The target, a DUF4174 domain-containing protein from a Rhodospirillales bacterium: MLWITGLLGILITSPLIGSTEVNLDLMENYLWKNRILLVFSPTQKNPHLLNQRSWISKNRPGFDDRHLLVFEIVNNNVLLRLGVSAVKHNASVLRSQFSVKKDQFRSILIGKDGTIKYDRPIPVDPCYLFGLIDLMPMRRQEIYNNSEFVGCIE

The starting nanobody: QVQLVESGGGLVQAGGSLRLSCAVSGRTSGFVAGGWFRQAPGKEREFVAGITVRKGSTYVADSAKGRFTISRDNAKNSVYLQMDSLKPEDTALYYCAAVLLQRPESTGRVYFTVYWGQGTQVTVSS

Predicted starting complex, target first:
Amino acid sequence: MLWITGLLGILITSPLIGSTEVNLDLMENYLWKNRILLVFSPTQKNPHLLNQRSWISKNRPGFDDRHLLVFEIVNNNVLLRLGVSAVKHNASVLRSQFSVKKDQFRSILIGKDGTIKYDRPIPVDPCYLFGLIDLMPMRRQEIYNNSEFVGCIE
Amino acid sequence: QVQLVESGGGLVQAGGSLRLSCAVSGRTSGFVAGGWFRQAPGKEREFVAGITVRKGSTYVADSAKGRFTISRDNAKNSVYLQMDSLKPEDTALYYCAAVLLQRPESTGRVYFTVYWGQGTQVTVSS
């Protein structure tokens, strides 16, 4: 005597892995905590990269006061130039996310809200950069709470 | 369009609790992070707490740490702020913020856009 158990056809739908290259690591780790300067360069000897480094080294207190992380993406490597983070990042993923060609220099500022505030193919002057940041709502509150102002050094 | 509706504000005695809710509706497919901000009279808008949608990673401002807890319900596209041990200094208009991912077909470039609610009033009496 055969028991016919009704076979429920279970449609197993695999989630489609799209072709999107959207990586949320920067947002997941830094949103509302840090501002981010991404410095993309094709090589360690790139004149724009060397200029950017010189400006940053002269202005470390101003970067720290604004909670700026500085990541350098040079060739295939990501280096944390300024700030504190234990999170590892991938150069090709970041280039894809921001549409940066491997032979291209770019400086990109990301605000605490995760949005791009500055994006140019030349090094950014810290005095200009701080001027942009100091007008942002979260920065204005930081300045109000601390009563100290850390300017740029040209 | 995206709409944010805050609720749960009101008048409460010091030491009391409130739970704020923010419902995000409309074109929500790119909703990736939520946050709460507040603005007291004569002050700038201040960050209170934030949460990411996918991983649920949270960050709470020092002024609220230990007293406020942010959470989300992804099925409802909602973000919540549990406020405990309320102080008169917590009196403010509380705004929800939503961060949405945008990727235009023409460029494929990723953008984040921040949307704001109209606010819900919290008043803490002594």

Residues are numbered sequentially along each chain, not by an antibody scheme. The site centred on target Trp32, a loop residue surrounded by the binder's Phe37, Phe47, Tyr59 and Val99. CDR2 faced the helical target residues Leu24 and Glu28, while the framework met Met138, Arg140 and Gln141 on another target helix. CDR3 reached the target loops around Val22 and Gly114.

All structures were predicted, and changes in binding were judged by how the model scored the interface, without laboratory measurement. Each mutant was made from, and compared with, the best design so far, called the reference.

## Mutant 1: T52E/Y59F/L101G

In CDR2, Thr52 hydrogen-bonded to target Glu28, and Tyr59 lay against target Trp32 and Lys33. Leu101 in CDR3 touched target Val22. With T52E/Y59F/L101G, the modelled interface deteriorated sharply, and the binder could not be placed reliably. Repulsion between the new glutamate and target Glu28 was a plausible cause, though no mutation was isolated.

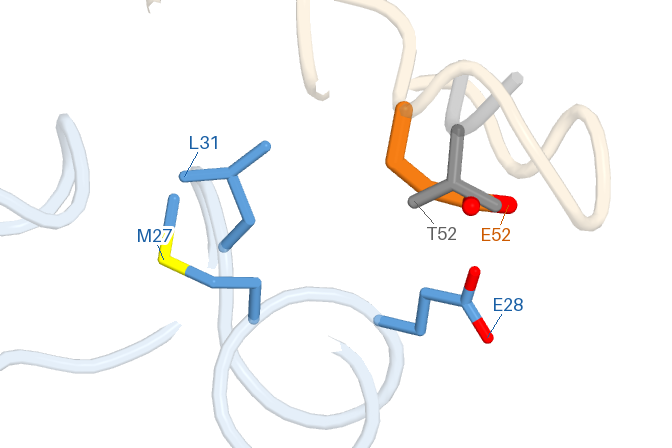
T52E beside target Met27, Glu28 and Leu31, with the old side chain gray, the new one orange and target residues blue. In every panel, a dashed line is a polar contact in that particular model; the text goes by what most predictions agree on, which may be fewer bonds.

## Mutant 2: L101P

L101P replaced the CDR3 leucine that rested on target Val22. The mutant underperformed in silico. Proline found no lasting contact, the binder shifted, and its Val110 and Phe112 left target Val22 and Gly114, respectively. In this pose, the leucine probably helped hold CDR3 against the target.

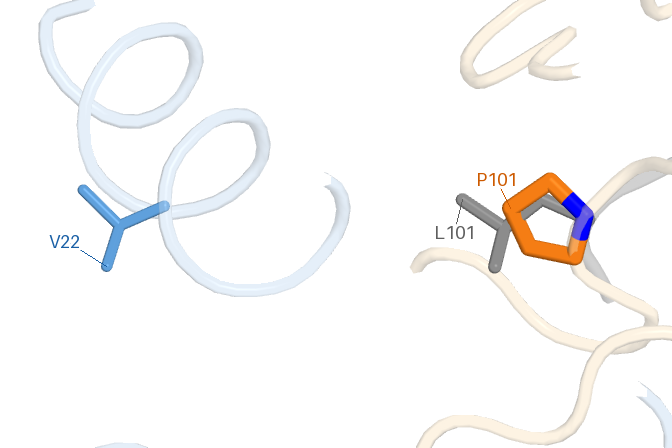
L101P with target Val22.

## Mutant 3: G34H/K55R

G34H/K55R altered Gly34 in CDR1, which grazed target Trp32, and Lys55 in CDR2, which leaned on target Glu28. Computed binding went down steeply. Arg55 hydrogen-bonded to target Glu28 and Asn29, but the binder moved, losing contacts at target Met138, Leu24 and Asp113. His34 still only brushed the tryptophan, and its bulk may have forced the shift.

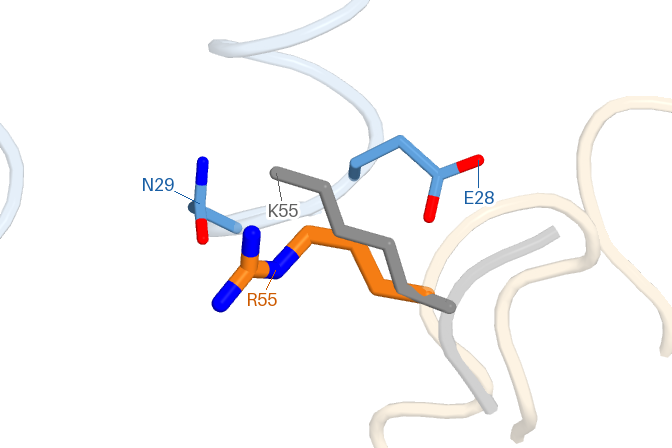
K55R with target Glu28 and Asn29, the old binder laid onto the new pose.

## Mutant 4: V110I

V110I added one carbon to a CDR3 side chain touching target Val22. By the model, this mutant was much less likely to bind. Ile110 met target Gln97 instead, the pose changed, and binder Phe37 lost target Met138. Even this conservative enlargement seemed to fit poorly where valine had sat.

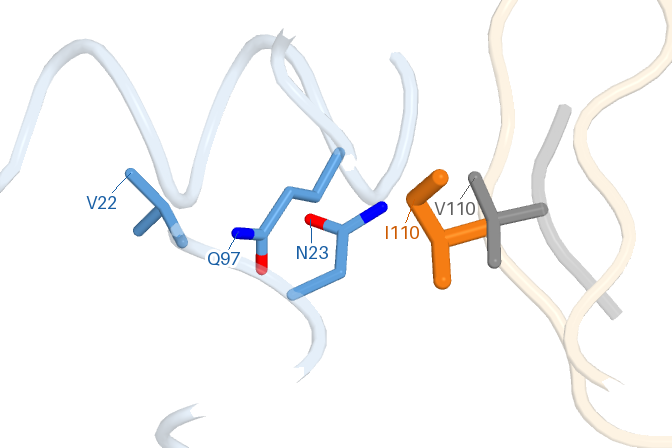
V110I among target Val22, Asn23 and Gln97.

## Mutant 5: S57D/S106D/R109M

S57D/S106D/R109M made the binder more negative. Ser57 in CDR2 had skimmed target Glu28; in CDR3, Ser106 had no regular partner and Arg109 formed a salt bridge with target Asp119. The modelled interface improved, and this mutant became the reference.

None of the new side chains held a steady contact. The binder instead resettled, gaining hydrogen bonds from its Gly34 backbone to target Trp32 and from Lys55 to target Asn29, while losing the one from Thr52 to target Glu28. The salt bridge was evidently dispensable, but no single mutation could be credited.

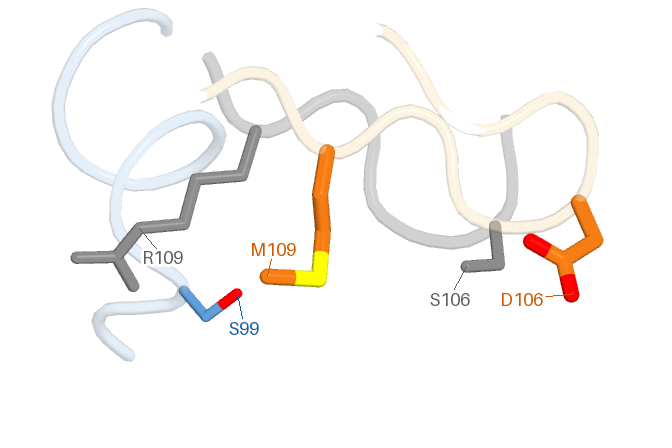
R109M and S106D with target Ser99, the old binder laid onto the new pose.

## Mutant 6: L101P

L101P was now made in a reference whose Leu101 only grazed target Leu24. The mutant was superior by the score and was carried forward. Proline again lacked a stable partner, but binder Ala33 gained target Leu31 and binder Met109 reached target Phe98. With little leucine packing left to lose, proline's restriction of the backbone may have favoured a useful loop shape. The same mutation thus had opposite effects in two backgrounds.

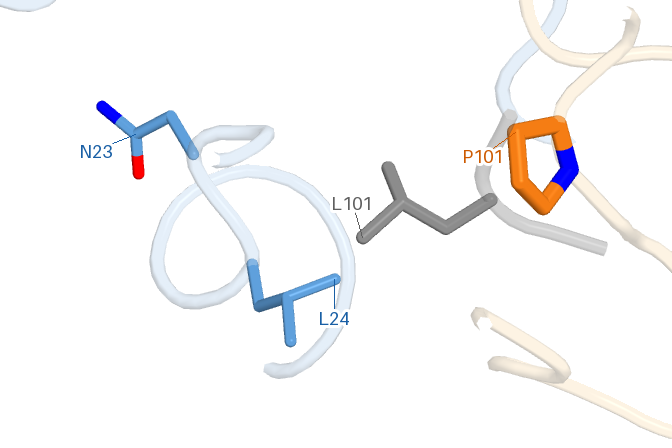
L101P near target Asn23 and Leu24.

## Mutant 7: Y111H/F112G

Y111H/F112G changed two CDR3 aromatics: Tyr111, on target Ile116, and Phe112, on target Met27. The mutant underperformed badly in silico, yielding no dependable complex. Lost hydrophobic packing was the likely reason, perhaps compounded by glycine's flexibility.

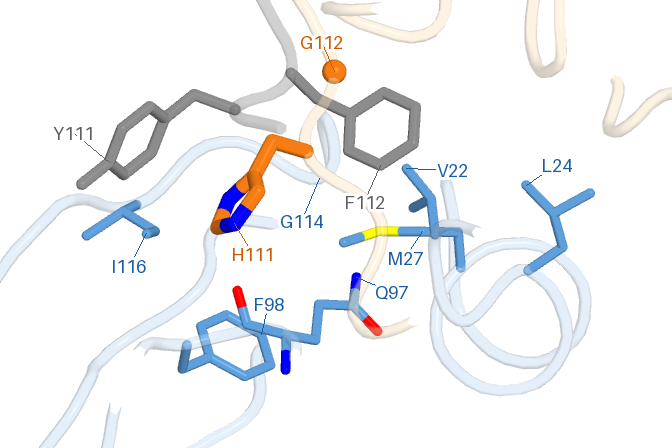
Y111H/F112G laid onto the earlier pose, with target residues including Leu24, Met27 and Ile116.

## Mutant 8: G50E/Y59M/F112L

Binder Gly50 lightly touched target Trp32, Tyr59 packed against that ring, and Phe112 met target Met27. After G50E/Y59M/F112L, computed binding went far down and the pose became uncertain. A charged side chain crowded against the tryptophan could explain this, although the other two mutations may have contributed.

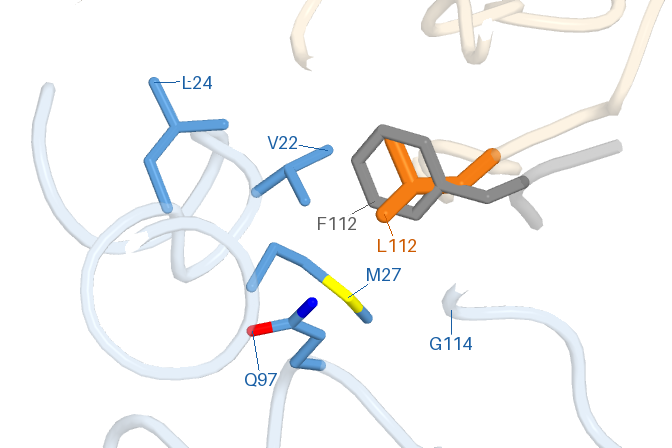
F112L laid onto the earlier pose, near target Val22, Leu24 and Met27.

## Mutant 9: G35P

G35P replaced a CDR1 glycine at the edge of target Trp32. The modelled interface deteriorated severely, and no trustworthy pose emerged. Proline lacks an amide hydrogen and restricts backbone angles, so it may have distorted the strand beside the tryptophan.

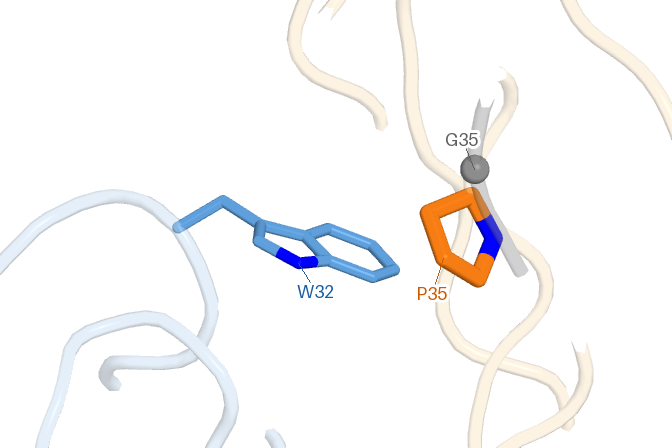
G35P beside target Trp32.

## Mutant 10: G34D/G50Y

G34D/G50Y added side chains to two binder glycines: Gly34, whose backbone hydrogen-bonded to target Trp32, and Gly50, which just reached it. The result was far inferior by the score, with no convincing placement. These glycines probably left a hollow for the tryptophan, which either substitution could have filled.

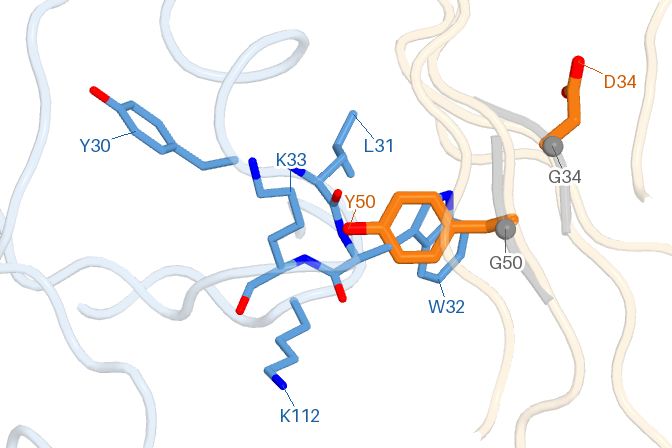
G34D/G50Y laid onto the earlier pose, around target Leu31, Trp32 and Lys33.

## Mutant 11: G34Q/Y59H/T113S

G34Q/Y59H/T113S altered two partners of target Trp32, Gly34 and Tyr59, along with Thr113 in CDR3, which skimmed target Thr115. The model rated binding much less likely and could not settle on a pose. Glutamine was the third replacement for Gly34 to accompany a large loss, suggesting a lack of room, although none was tested alone.

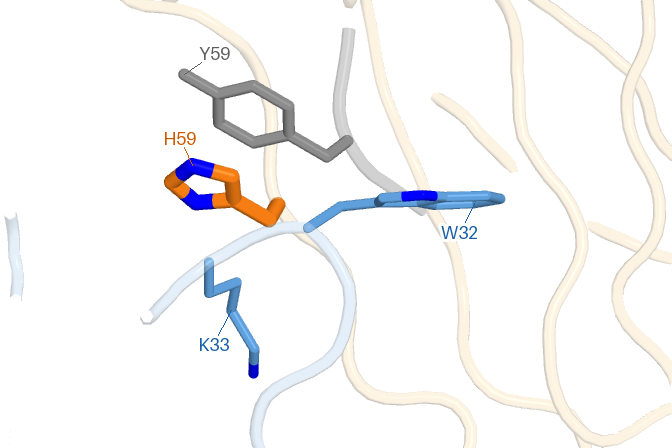
Y59H with target Trp32 and Lys33.

## Mutant 12: G50Y/R54H/Y111L

Binder Gly50 bordered target Trp32, Arg54 formed a salt bridge with target Glu28, and Tyr111 rested on target Ile116. G50Y/R54H/Y111L sent computed binding sharply down, leaving no reliable contacts to inspect. Crowding at position 50, loss of the charge pair and altered CDR3 packing were all possible causes.

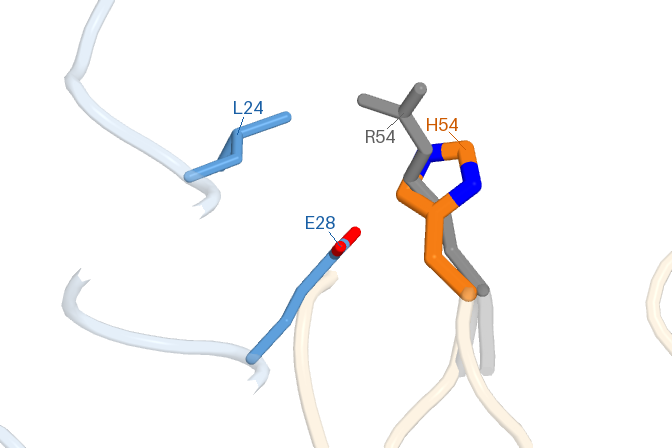
R54H laid onto the earlier pose, with target Leu24 and Glu28.

## Mutant 13: G50L

G50L changed only the CDR2 glycine bordering target Trp32. It underperformed heavily in silico, and the binder's position was left unresolved. Acidic, aromatic and now aliphatic replacements had all accompanied large losses, so size was a likelier problem than any particular chemistry.

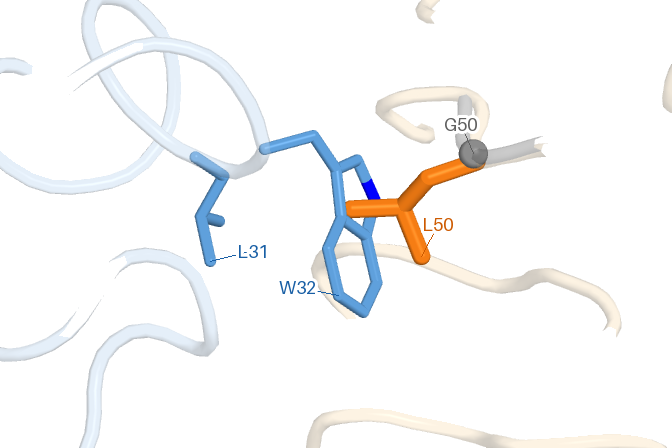
G50L laid onto the earlier pose, beside target Leu31 and Trp32.

## Mutant 14: A33S/V110I

A33S/V110I changed Ala33 in CDR1, which nestled against target Leu31 and Trp32, and Val110, which had no consistent partner in this reference. The mutant was markedly inferior by the score.

Ser33 hydrogen-bonded to target Trp32, and Ile110 made a backbone hydrogen bond with target Gln97. However, binder Gly34 and Ile51 both lost their backbone bonds to the tryptophan. The hydroxyl may have disrupted that arrangement, but V110I had already been costly alone.

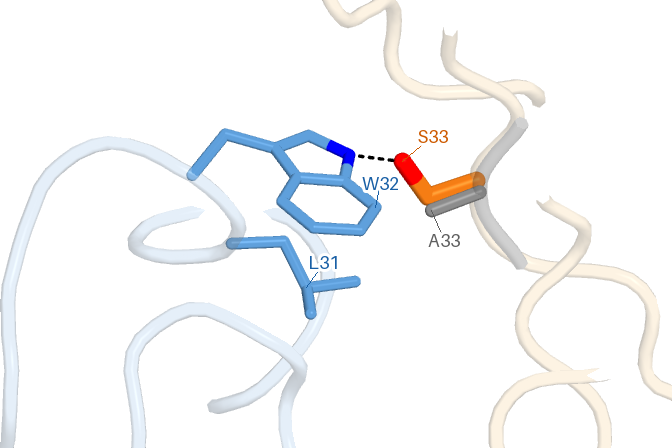
A33S with target Leu31 and Trp32.

## Mutant 15: A33G/Q102E

A33G/Q102E removed the Ala33 methyl group beside target Leu31 and Trp32, and put a charge in place of CDR3's Gln102, which had no steady contact. Computed binding went up, making this the reference.

Gly33 only grazed target Leu31, and Glu102 remained unengaged. Elsewhere, binder Val32 moved from target Leu31 to Met27, while binder Asp62 and Pro101 gained target Asn145 and Val22, respectively. Glycine may have let the binder seat more snugly, though an effect of the added charge could not be excluded.

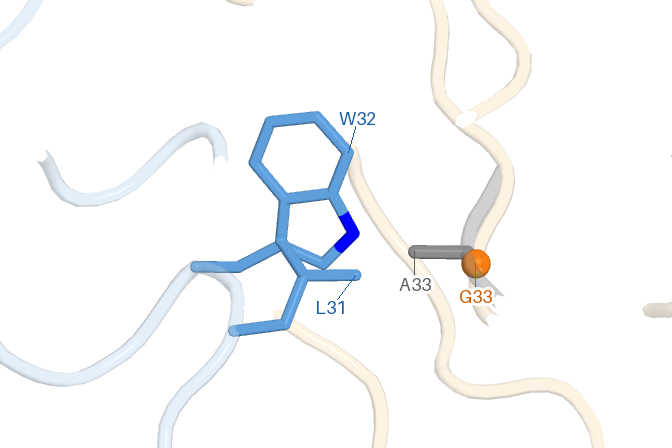
A33G with target Leu31 and Trp32.

## Mutant 16: Y59R

Y59R replaced the CDR2 tyrosine lying on target Trp32 and Lys33. The modelled interface was about as good as before. Arg59 kept both contacts, probably through its aliphatic stem, but approached the like charge of target Lys112. Gains at target Met138 and Glu28 may have offset losses at Arg140 and Asn145. The mutation was not kept.

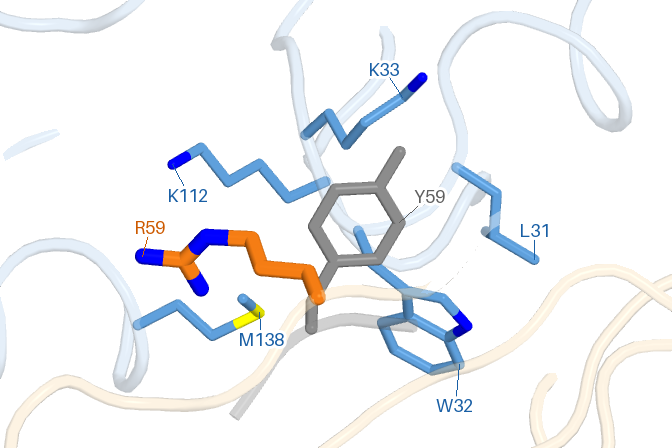
Y59R among target Trp32, Lys33, Lys112 and Met138.

## Mutant 17: Y59L/M109Y

Y59L/M109Y changed binder Tyr59, on target Trp32 and Lys33, and Met109, on target Phe98 and Ser99. The mutant performed about level in silico, so the reference stood. Both replacements preserved those contacts, and Tyr109 added a hydrogen bond to target Asp119. Losses elsewhere, including binder Ile51's backbone bond to target Trp32, may have cancelled any benefit.

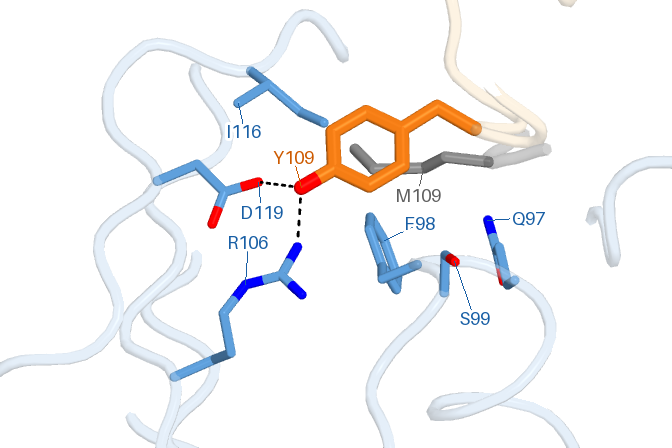
M109Y with target residues including Phe98, Ser99 and Asp119.

## The resulting design

Mutant 15 was the best overall. It carried A33G/S57D/L101P/Q102E/S106D/R109M and far outperformed the start in silico, with a confidently predicted interface.

Its sequence: QVQLVESGGGLVQAGGSLRLSCAVSGRTSGFVGGGWFRQAPGKEREFVAGITVRKGDTYVADSAKGRFTISRDNAKNSVYLQMDSLKPEDTALYYCAAVLPERPEDTGMVYFTVYWGQGTQVTVSS

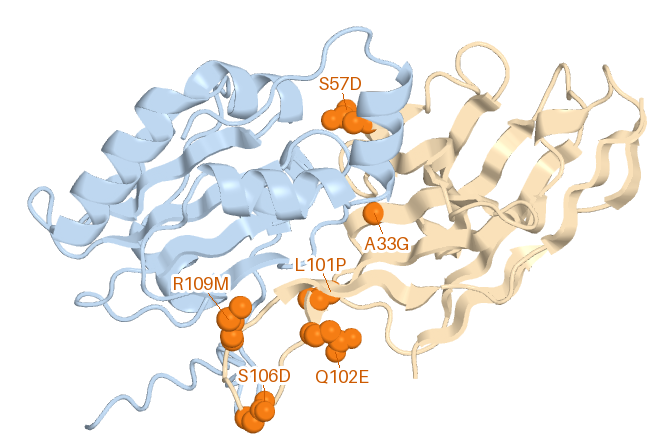
The final complex, with the target pale blue, the binder pale orange and side chains that differ from the start as orange spheres.

## What this target wants from a binder

Above all, the predictions favoured a roomy hydrophobic pocket for target Trp32. Binder Phe37, Phe47, Tyr59 and Val99 formed its walls, and the backbones of Gly34 and Ile51 supplied hydrogen bonds. Glycine was favoured at binder positions 35 and 50, and probably at 34, with glycine or alanine at 33. Position 59 seemed to need packing surface rather than a ring, since arginine and leucine also served.

Around that pocket, the favoured design placed hydrophobic CDR3 residues on the target: Pro101 and Val110 on target Val22, Phe112 on target Leu24 and Met27, and Met109 on target Phe98, where tyrosine also fitted. Polar contacts lined the rim, with binder Arg54 and Lys55 facing target Glu28 and Asn29, and binder Glu44 paired with target Arg140.

The predictions argued against filling the pocket, proline at binder position 35 and isoleucine at 110. Less certainly, they disfavoured stripping the CDR3 aromatics or placing an acid at binder position 52, beside target Glu28. New hydrogen bonds brought no predicted gain when they came at the expense of the backbone bonds to target Trp32.